# Substitutions in a minibinder against an SDR family oxidoreductase

The target is an SDR family NAD(P)-dependent oxidoreductase from Actinomycetes.

Target sequence: MTDAGWPPSGTVLITGGTGALGSEVARWLAGRGVPHLVLTSRTGVAPDGLVEELATLGARVTVAACDVADRDALARVLADVPVDVPLTGIVHAAGLDAPQLLDDVTPQEFSSVLRAKVDGTVHLDELTEGLPLQLFVVF

Starting binder sequence: LRPRPGYYIDINNIDDEDVIAYLKDPDDYDPDFGEPYLNFKSEKLAREFAKFLREYLERERKR

Co-folded model of the target and the binder:
Amino acid sequence: MTDAGWPPSGTVLITGGTGALGSEVARWLAGRGVPHLVLTSRTGVAPDGLVEELATLGARVTVAACDVADRDALARVLADVPVDVPLTGIVHAAGLDAPQLLDDVTPQEFSSVLRAKVDGTVHLDELTEGLPLQLFVVF
Amino acid sequence: LRPRPGYYIDINNIDDEDVIAYLKDPDDYDPDFGEPYLNFKSEKLAREFAKFLREYLERERKR
């Protein structure tokens, strides 16, 4: 159990971190000692109690309104990561709740979901190129 | 998306002990690697996340 780089020791960004899977990942990371979590959603609103729960687990939580298809918005979220807890991980979970909505989704809504997943993945990859990340996860 | 070197979780084999694959050279990446893309710098981190993910998926199947 002496593997260097475990647990992650800085900031992990979770896009869609207020959704079902994203919040479960956030809970898991906080329980493993990650000191700072940045959770994004389009509205910047977290479910009642989520932020408090993560804080009880020991993680500082930042909730940010960010359209992951907007590269400049993602860049600003990443730039605001404090230097004392540098970025060490990416979890791209934005758009996962949309597959649960496919039965009721118009073609226009479906295109919006694909843009968030595809464009967001490309932006995150480009913006974090060369960083010594301990995890890079795209659902 | 250019794959990163490191340890990957193969979600299709989530219940197997050989669920973790190591990629040393990004040029060796299999383009048939499907979603999700689950890359880790540490084998230990990858195995712990795989355990978490397995437990999560089991809970979702029972709902």

Every structure and outcome here is a computed prediction, not a laboratory measurement.

## L45F and E48M

Binder residues Leu45 and Glu48 lie in a helix facing target Trp6 and Trp28, and Glu48 forms a salt bridge with target Arg32. One would expect the mutant to bind about as tightly as the starting design, which remains the baseline. Phe45 reaches target Leu29 and Leu135, while Met48 keeps its packing but gives up the salt bridge. Gain and loss may cancel.

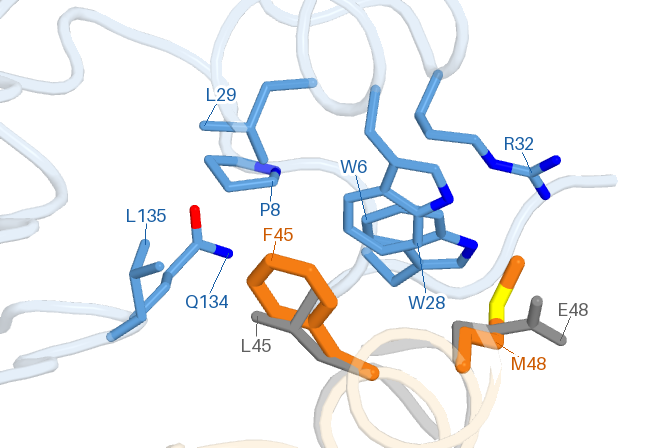
L45F and E48M near target Trp6, Trp28 and Arg32, with old side chains gray, new ones orange and target residues blue. Throughout, dashed lines are the polar contacts of just the one model drawn; some don't hold up in repeat predictions, and the text doesn't count them.

## R4K and E35Q

In the binder's loops, Arg4 engages target Asp125, Thr128 and Phe136, and Glu35 pairs with target Lys117. With these substitutions, predicted affinity holds steady, and the baseline stays. Lys4 preserves the salt bridge but loses the hydrogen bond to Thr128. Gln35 makes no lasting contact, suggesting that the Lys117 pairing is dispensable.

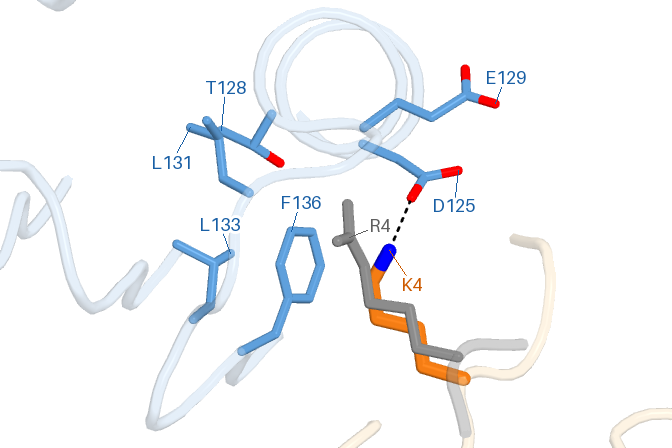
R4K beside target Asp125, Thr128 and Phe136.

## L38M and F52E

Leu38, in the binder's third strand, rests against target Val137 and Phe139, while helical Phe52 covers target Glu24, Val25 and Trp28. Predicted binding is essentially unaffected, and neither substitution is kept. Met38 retains both partners. Glu52 covers less surface but hydrogen-bonds to Trp28 and pairs with target Arg32, which may compensate.

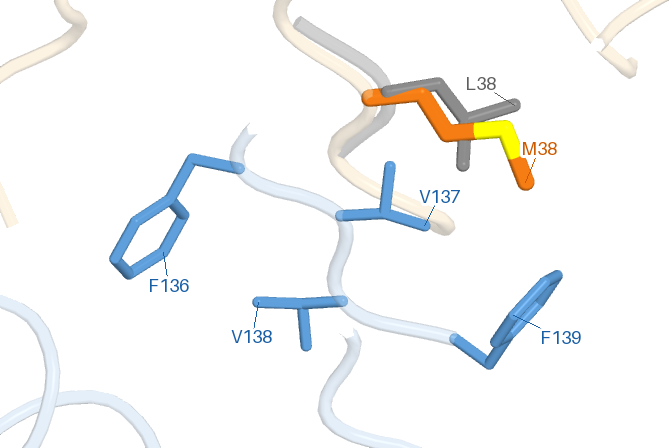
L38M beside target Val137 and Phe139.

## L38Y and R59Y

Tyrosine replaces both the binder's Leu38, next to target Val137 and Phe139, and its helical Arg59, which pairs with target Glu24. Relative to the baseline, the modelled association barely changes, so the baseline stands. Tyr38 packs as leucine did, and Tyr59 has no stable partner. This salt bridge also appears expendable.

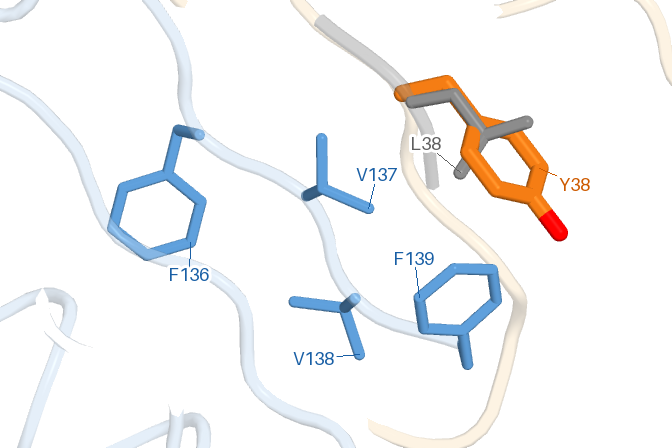
L38Y against target Val137 and Phe139.

## L38V, N39V and L53F

Beside the binder's Leu38, Asn39 makes a backbone hydrogen bond with target Phe136, and helical Leu53 only grazes target Phe139. The mutant is predicted to be comparable to the baseline and is not adopted. Val38 loses Phe139, Val39 adds packing on Phe136, and Phe53 reaches target Leu21 and Phe139. The strand pairing survives, as befits a bond between main-chain atoms.

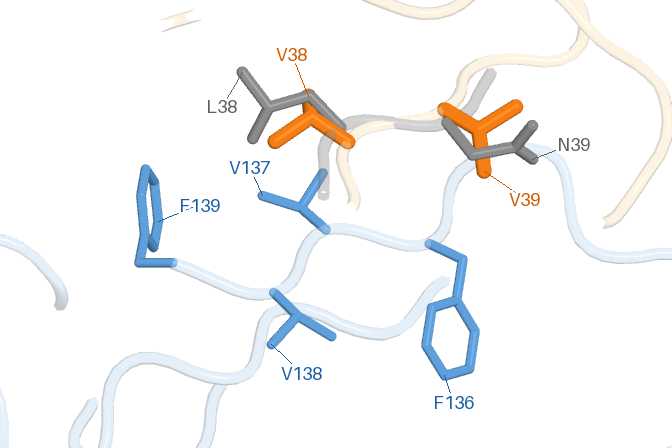
L38V and N39V along target residues Phe136 to Phe139.

## L1S and E35L

The binder's terminal Leu1 lies against target Thr121 and Asp125, and Glu35 pairs with target Lys117. This mutant performs better in the prediction and becomes the baseline. Ser1 scarcely reaches Asp125, while Leu35 settles against target Val138. Either the new nonpolar contact or removing a greasy side chain from beside an aspartate could help, but the two are not separated.

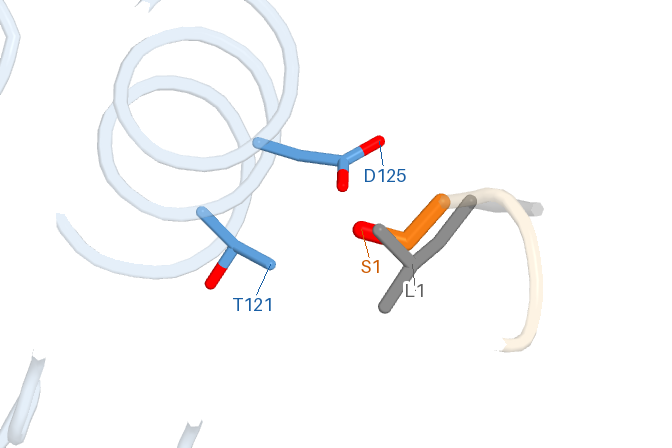
L1S near target Thr121 and Asp125.

## L38M, L45R and F52R

These substitutions affect the binder's Leu38, on target Val137 and Phe139, and its Leu45 and Phe52, which both touch target Trp28. One would expect much weaker binding, and the baseline is retained. No reliable bound arrangement emerges. Since Met38 was tolerated earlier, suspicion falls on the arginines, which bring positive charge to a largely nonpolar patch bordered by target Arg32.

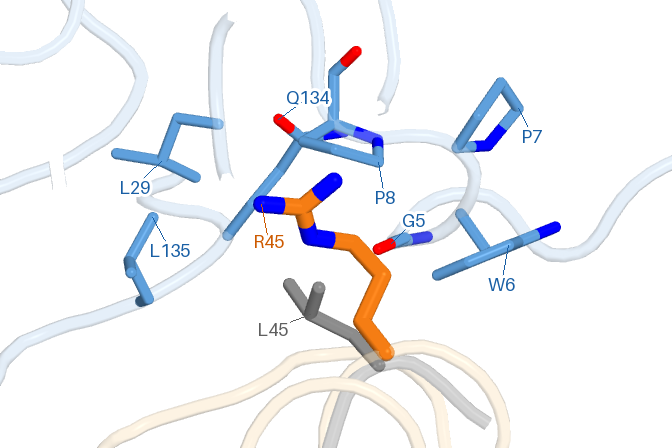
L45R, overlaid on the earlier design's pose, near target Trp6, Pro8, Leu29 and Leu135.

## L35R, F40Y and Y56V

Binder Leu35 touches target Val138, strand residue Phe40 lies on target Leu135 and Val137, and helical Tyr56 covers target Leu21 and Glu24. Predicted affinity falls sharply, so all three substitutions are discarded. The binder cannot be placed with confidence. A hydroxyl in nonpolar surroundings at 40 or lost bulk at 56 is a plausible cause, though neither is isolated.

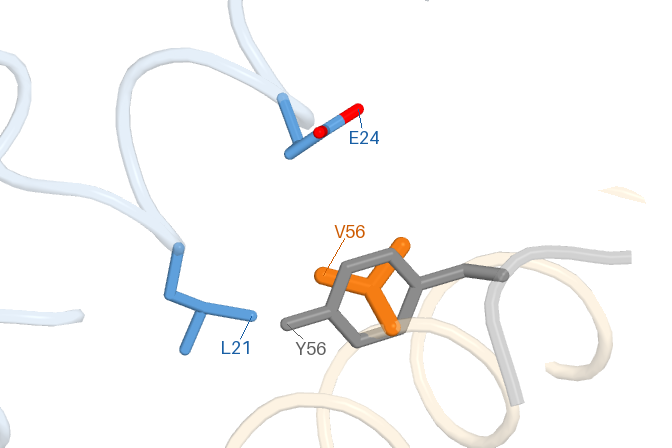
Y56V beside target Leu21 and Glu24.

## L35K, L45F and F52W

Binder Leu35 contacts target Val138, while Leu45 and Phe52 meet the surface around target Trp28. The computed result is improved binding, and this mutant becomes the baseline. Lys35 has no consistent partner, Phe45 extends to target Leu29 and Leu135, and Trp52 keeps the partners phenylalanine had. Larger rings probably cover this surface more fully, although L45F brought no net gain alongside E48M.

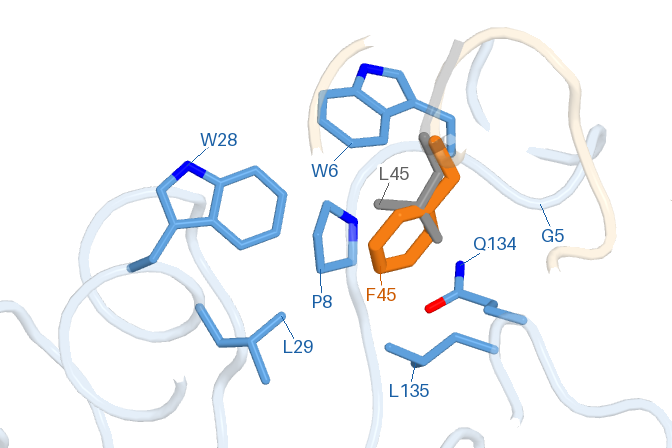
L45F among target Trp6, Pro8, Trp28, Leu29 and Leu135.

## F33P and K41R

In the binder's loops, Phe33 has no regular target partner, while Lys41 touches target Gly5 and bonds through its backbone to target Gln134. Predicted association is about the same, and the baseline is unchanged. Pro33 meets target Val118, Thr121 and Val122. Arg41 pairs with target Asp3 and hydrogen-bonds to the backbone of target Pro132. It is unclear why these additions bring no benefit.

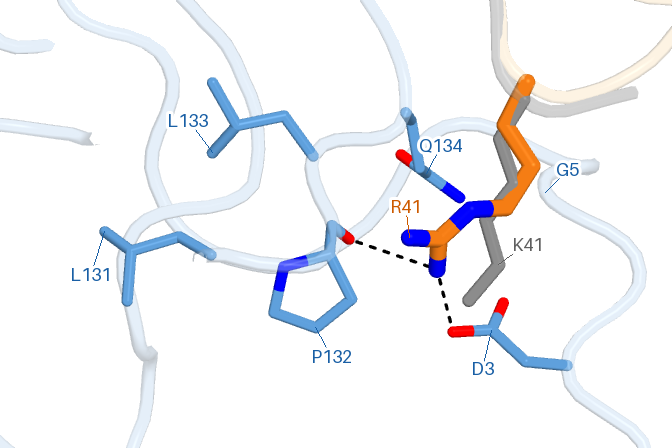
K41R near target Asp3, Pro132 and Gln134.

## R4W and Y37W

Binder Arg4 bonds to target Asp125 and Thr128, while strand residue Tyr37 rests on target Phe136 and pairs with the backbone of target Val138. The mutant is predicted to be weaker and is set aside. Trp37 keeps the strand pairing but shifts its packing to Val138. Trp4 lies on target Leu135 and Phe136, which probably cannot repay the lost salt bridge and hydrogen bonds.

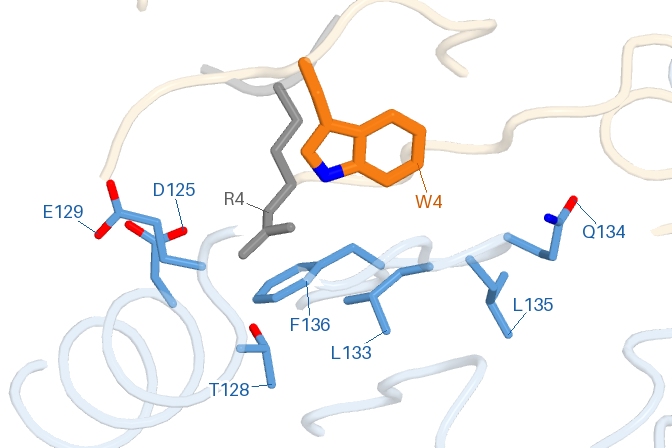
R4W near target Asp125, Thr128 and Phe136.

## S1E and K44R

In the current baseline, Ser1 hydrogen-bonds to target Asp125, and helical Lys44 lies against target Trp6. The mutant fares worse in the model and is not kept. Glu1 loses the hydrogen bond and places an acid near Asp125. Arg44 still touches Trp6 but approaches target Arg32. Charge repulsion at either site could explain the decline.

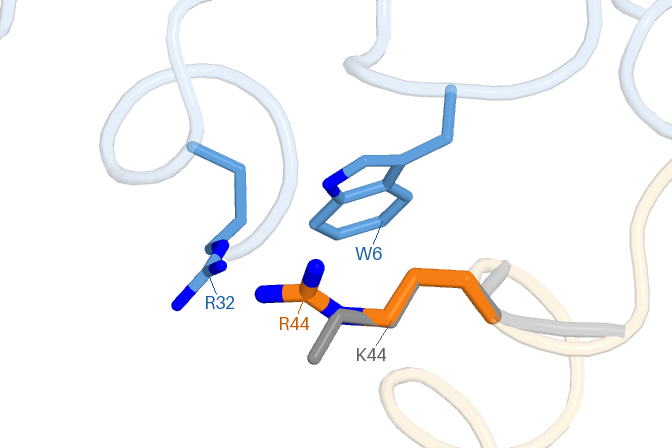
K44R beside target Trp6 and Arg32.

## K44V and Y56E

On the binder's helix, Lys44 contacts target Trp6, and Tyr56 covers target Leu21 and Glu24. One would expect this mutant to bind far more weakly, so the baseline holds. Val44 hardly reaches Trp6, and Glu56 trades ring packing for a negative charge near Glu24. Both mutants lacking Tyr56 fare badly, suggesting that its ring matters, though each carries other substitutions.

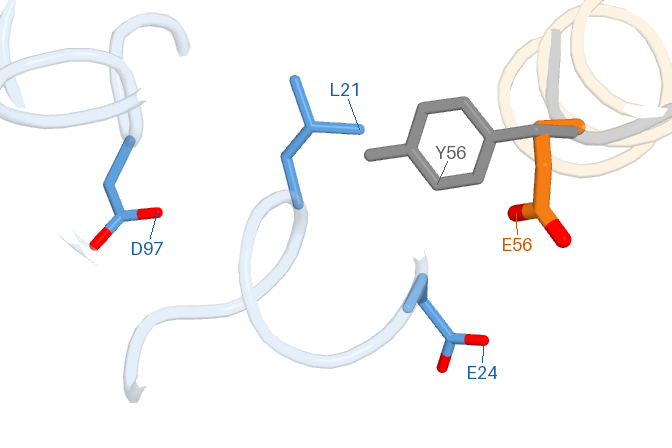
Y56E near target Leu21 and Glu24.

## K44L and F45Q

Binder Lys44 lies on target Trp6, while Phe45 sits among target Trp6, Pro8, Trp28, Leu29 and Leu135. Modelled affinity drops steeply, and both substitutions are rejected. Leu44 loses Trp6. Gln45 hydrogen-bonds to target Gly5 and Gln134 but leaves most of the nonpolar pocket. Those bonds are probably poor compensation for a buried ring.

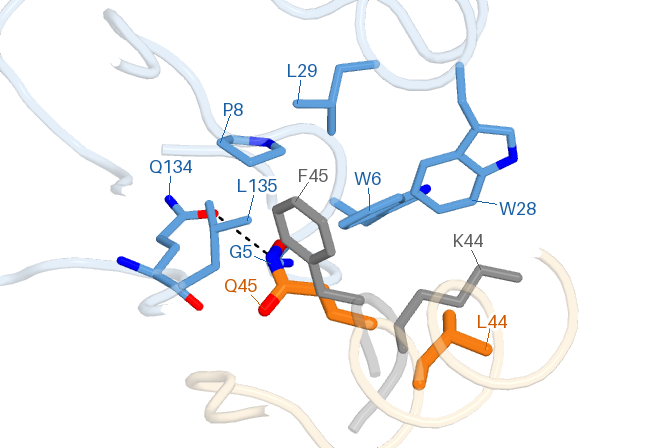
F45Q and K44L near target Gly5, Trp6, Trp28 and Gln134.

## G34S and K41R

Binder loop residue Gly34 makes no lasting target contact, and Lys41 touches target Gly5 and Gln134. The prediction is improved binding, making this mutant the baseline. Ser34 meets target Leu114, and the binder's Phe33 now rests on target Thr121 and Asp125. Arg41 adds target Ala4 and again bonds to the Pro132 backbone. Because K41R gave no gain with F33P, the benefit may depend on the loop around Ser34.

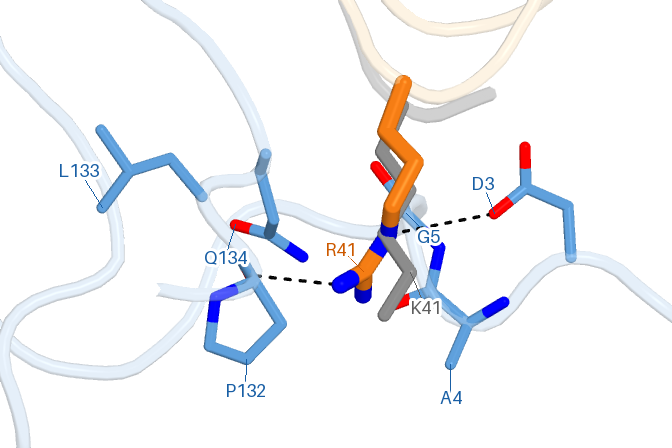
K41R among target Ala4, Gly5, Pro132 and Gln134.

## R41E, K44L and R61I

Binder Arg41 spans target Ala4, Gly5, Pro132 and Gln134, Lys44 touches target Trp6, and helical Arg61 just brushes target Leu102. Relative to the baseline, predicted association weakens greatly, and nothing is carried forward. Glu41 retains only Gln134, Leu44 still meets Trp6, and Ile61 has no partner. Charge reversal at 41 is a likely contributor, since glutamate cannot donate a hydrogen bond to the Pro132 carbonyl.

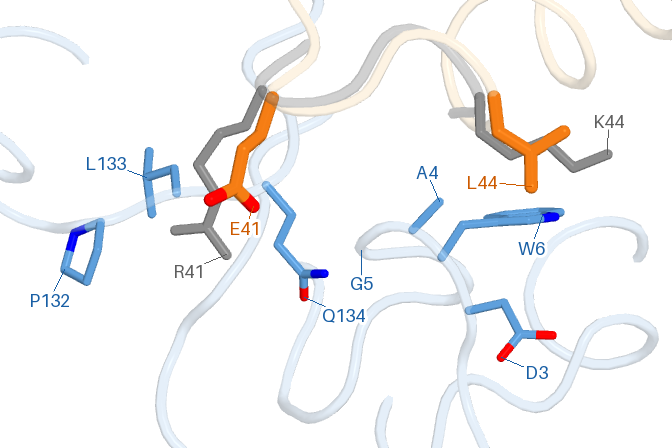
R41E and K44L near target Asp3, Trp6, Pro132 and Gln134.

## F33P, R41K and W52F

Binder Phe33 rests on target Thr121 and Asp125, Arg41 bonds to target Pro132, and Trp52 covers target Glu24, Val25 and Trp28. The mutant is predicted to be weaker, leaving the baseline in place. Pro33 exchanges Asp125 for target Val118 and Val122, Lys41 loses the Pro132 bond, and Phe52 meets the same partners with a smaller ring. Several modest losses may add up.

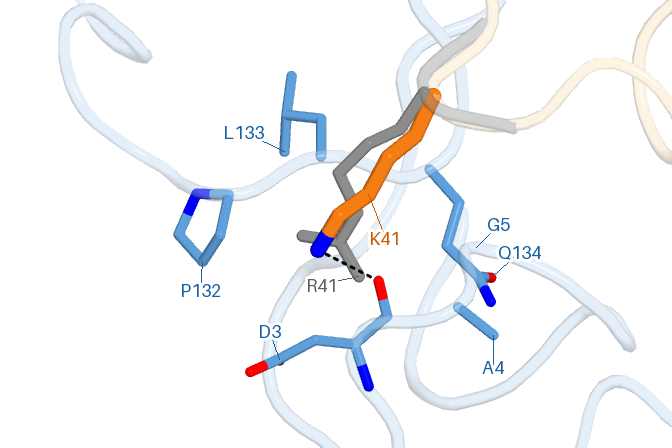
R41K near target Gly5, Pro132 and Gln134.

## R4Y and F49M

Binder Arg4 bonds to target Asp125 and Thr128, while helical Phe49 lies between target Trp28 and Phe139. This mutant performs far worse in the prediction and is not adopted. Met49 keeps both partners and adds target Val137, but Tyr4 disengages, and the binder's Ser1 shifts away from Asp125. As with R4W, losing the positive charge seems costly, although the flexible methionine may also contribute.

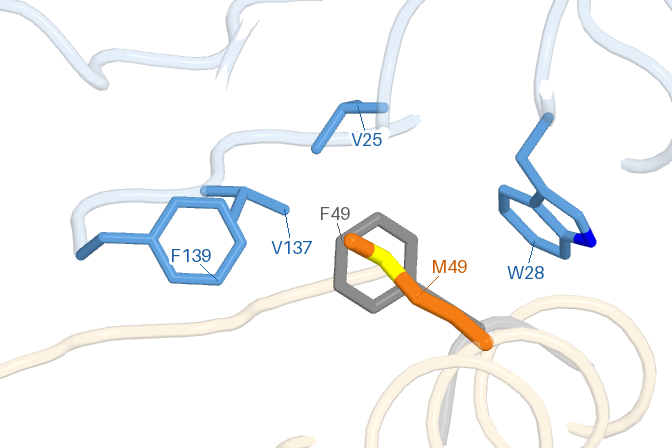
F49M among target Trp28, Val137 and Phe139.

## S34Y, Y37M and F45Y

Binder Ser34 touches target Leu114, Tyr37 lies on target Phe136 and Val138, and Phe45 fills the pocket beside target Trp6. One would expect much weaker binding, and the baseline stays. Met37 preserves its contacts, but Tyr34 loses Leu114 and the binder's Phe33 leaves the target. Tyr45 no longer reaches target Leu29, Gln134 or Leu135. A disturbed loop and a hydroxyl ill suited to the pocket are both plausible causes.

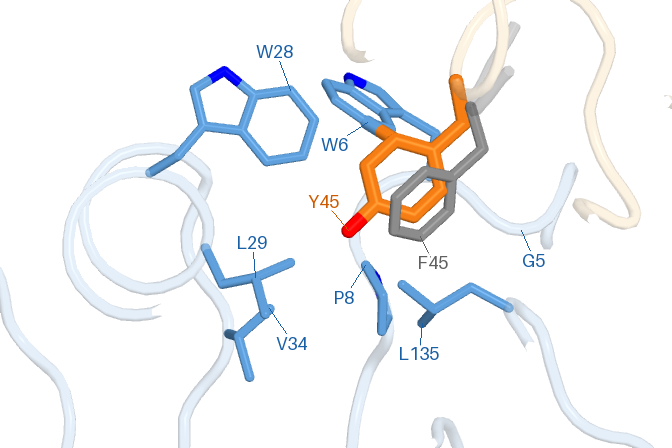
F45Y near target Trp6, Trp28, Leu29 and Leu135.

## What the target asks of a binder

The best design is the baseline established by G34S and K41R. It carries L1S, G34S, E35K, K41R, L45F and F52W, and is predicted to bind far better than the starting design, with a confidently modelled interface.

Final binder sequence: SRPRPGYYIDINNIDDEDVIAYLKDPDDYDPDFSKPYLNFRSEKFAREFAKWLREYLERERKR

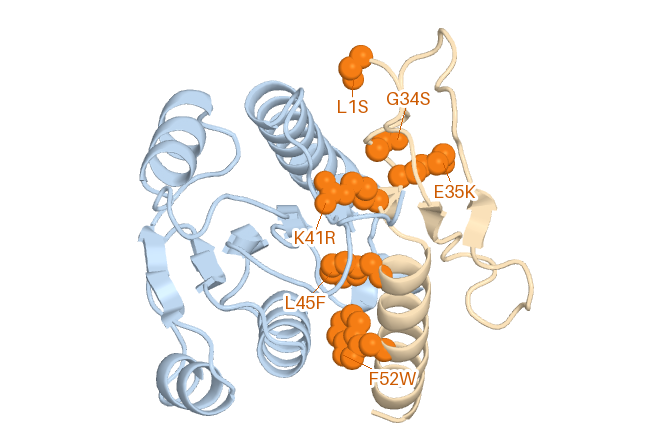
The final complex, with the target pale blue, the binder pale orange and side chains that differ from the start as orange spheres.

Because substitutions were tested in groups, preferences at single positions remain inferences. The predictions favor a binder strand whose backbone, at positions 37, 39 and 41, pairs with target Val138, Phe136 and Gln134. Beside it, they favor an aromatic helix face: Phe45 in the pocket by target Trp6 and Leu29, Phe49 and Trp52 against target Trp28, and Tyr56 over target Leu21.

At the edges, they favor a positive side chain at binder position 4 for target Asp125, small polar residues at 1 and 34, arginine at 41 together with Ser34, and lysine at 44 against target Trp6. Positions 35 and 38 accept varied side chains, and the salt bridges from 35 and 59 appear optional.

The predictions argue against polar or charged groups at binder position 45, aromatic residues at 4, acids at 1, 41 or 56, and like charges close to target Arg32. Extra contacts alone do not ensure better predicted binding.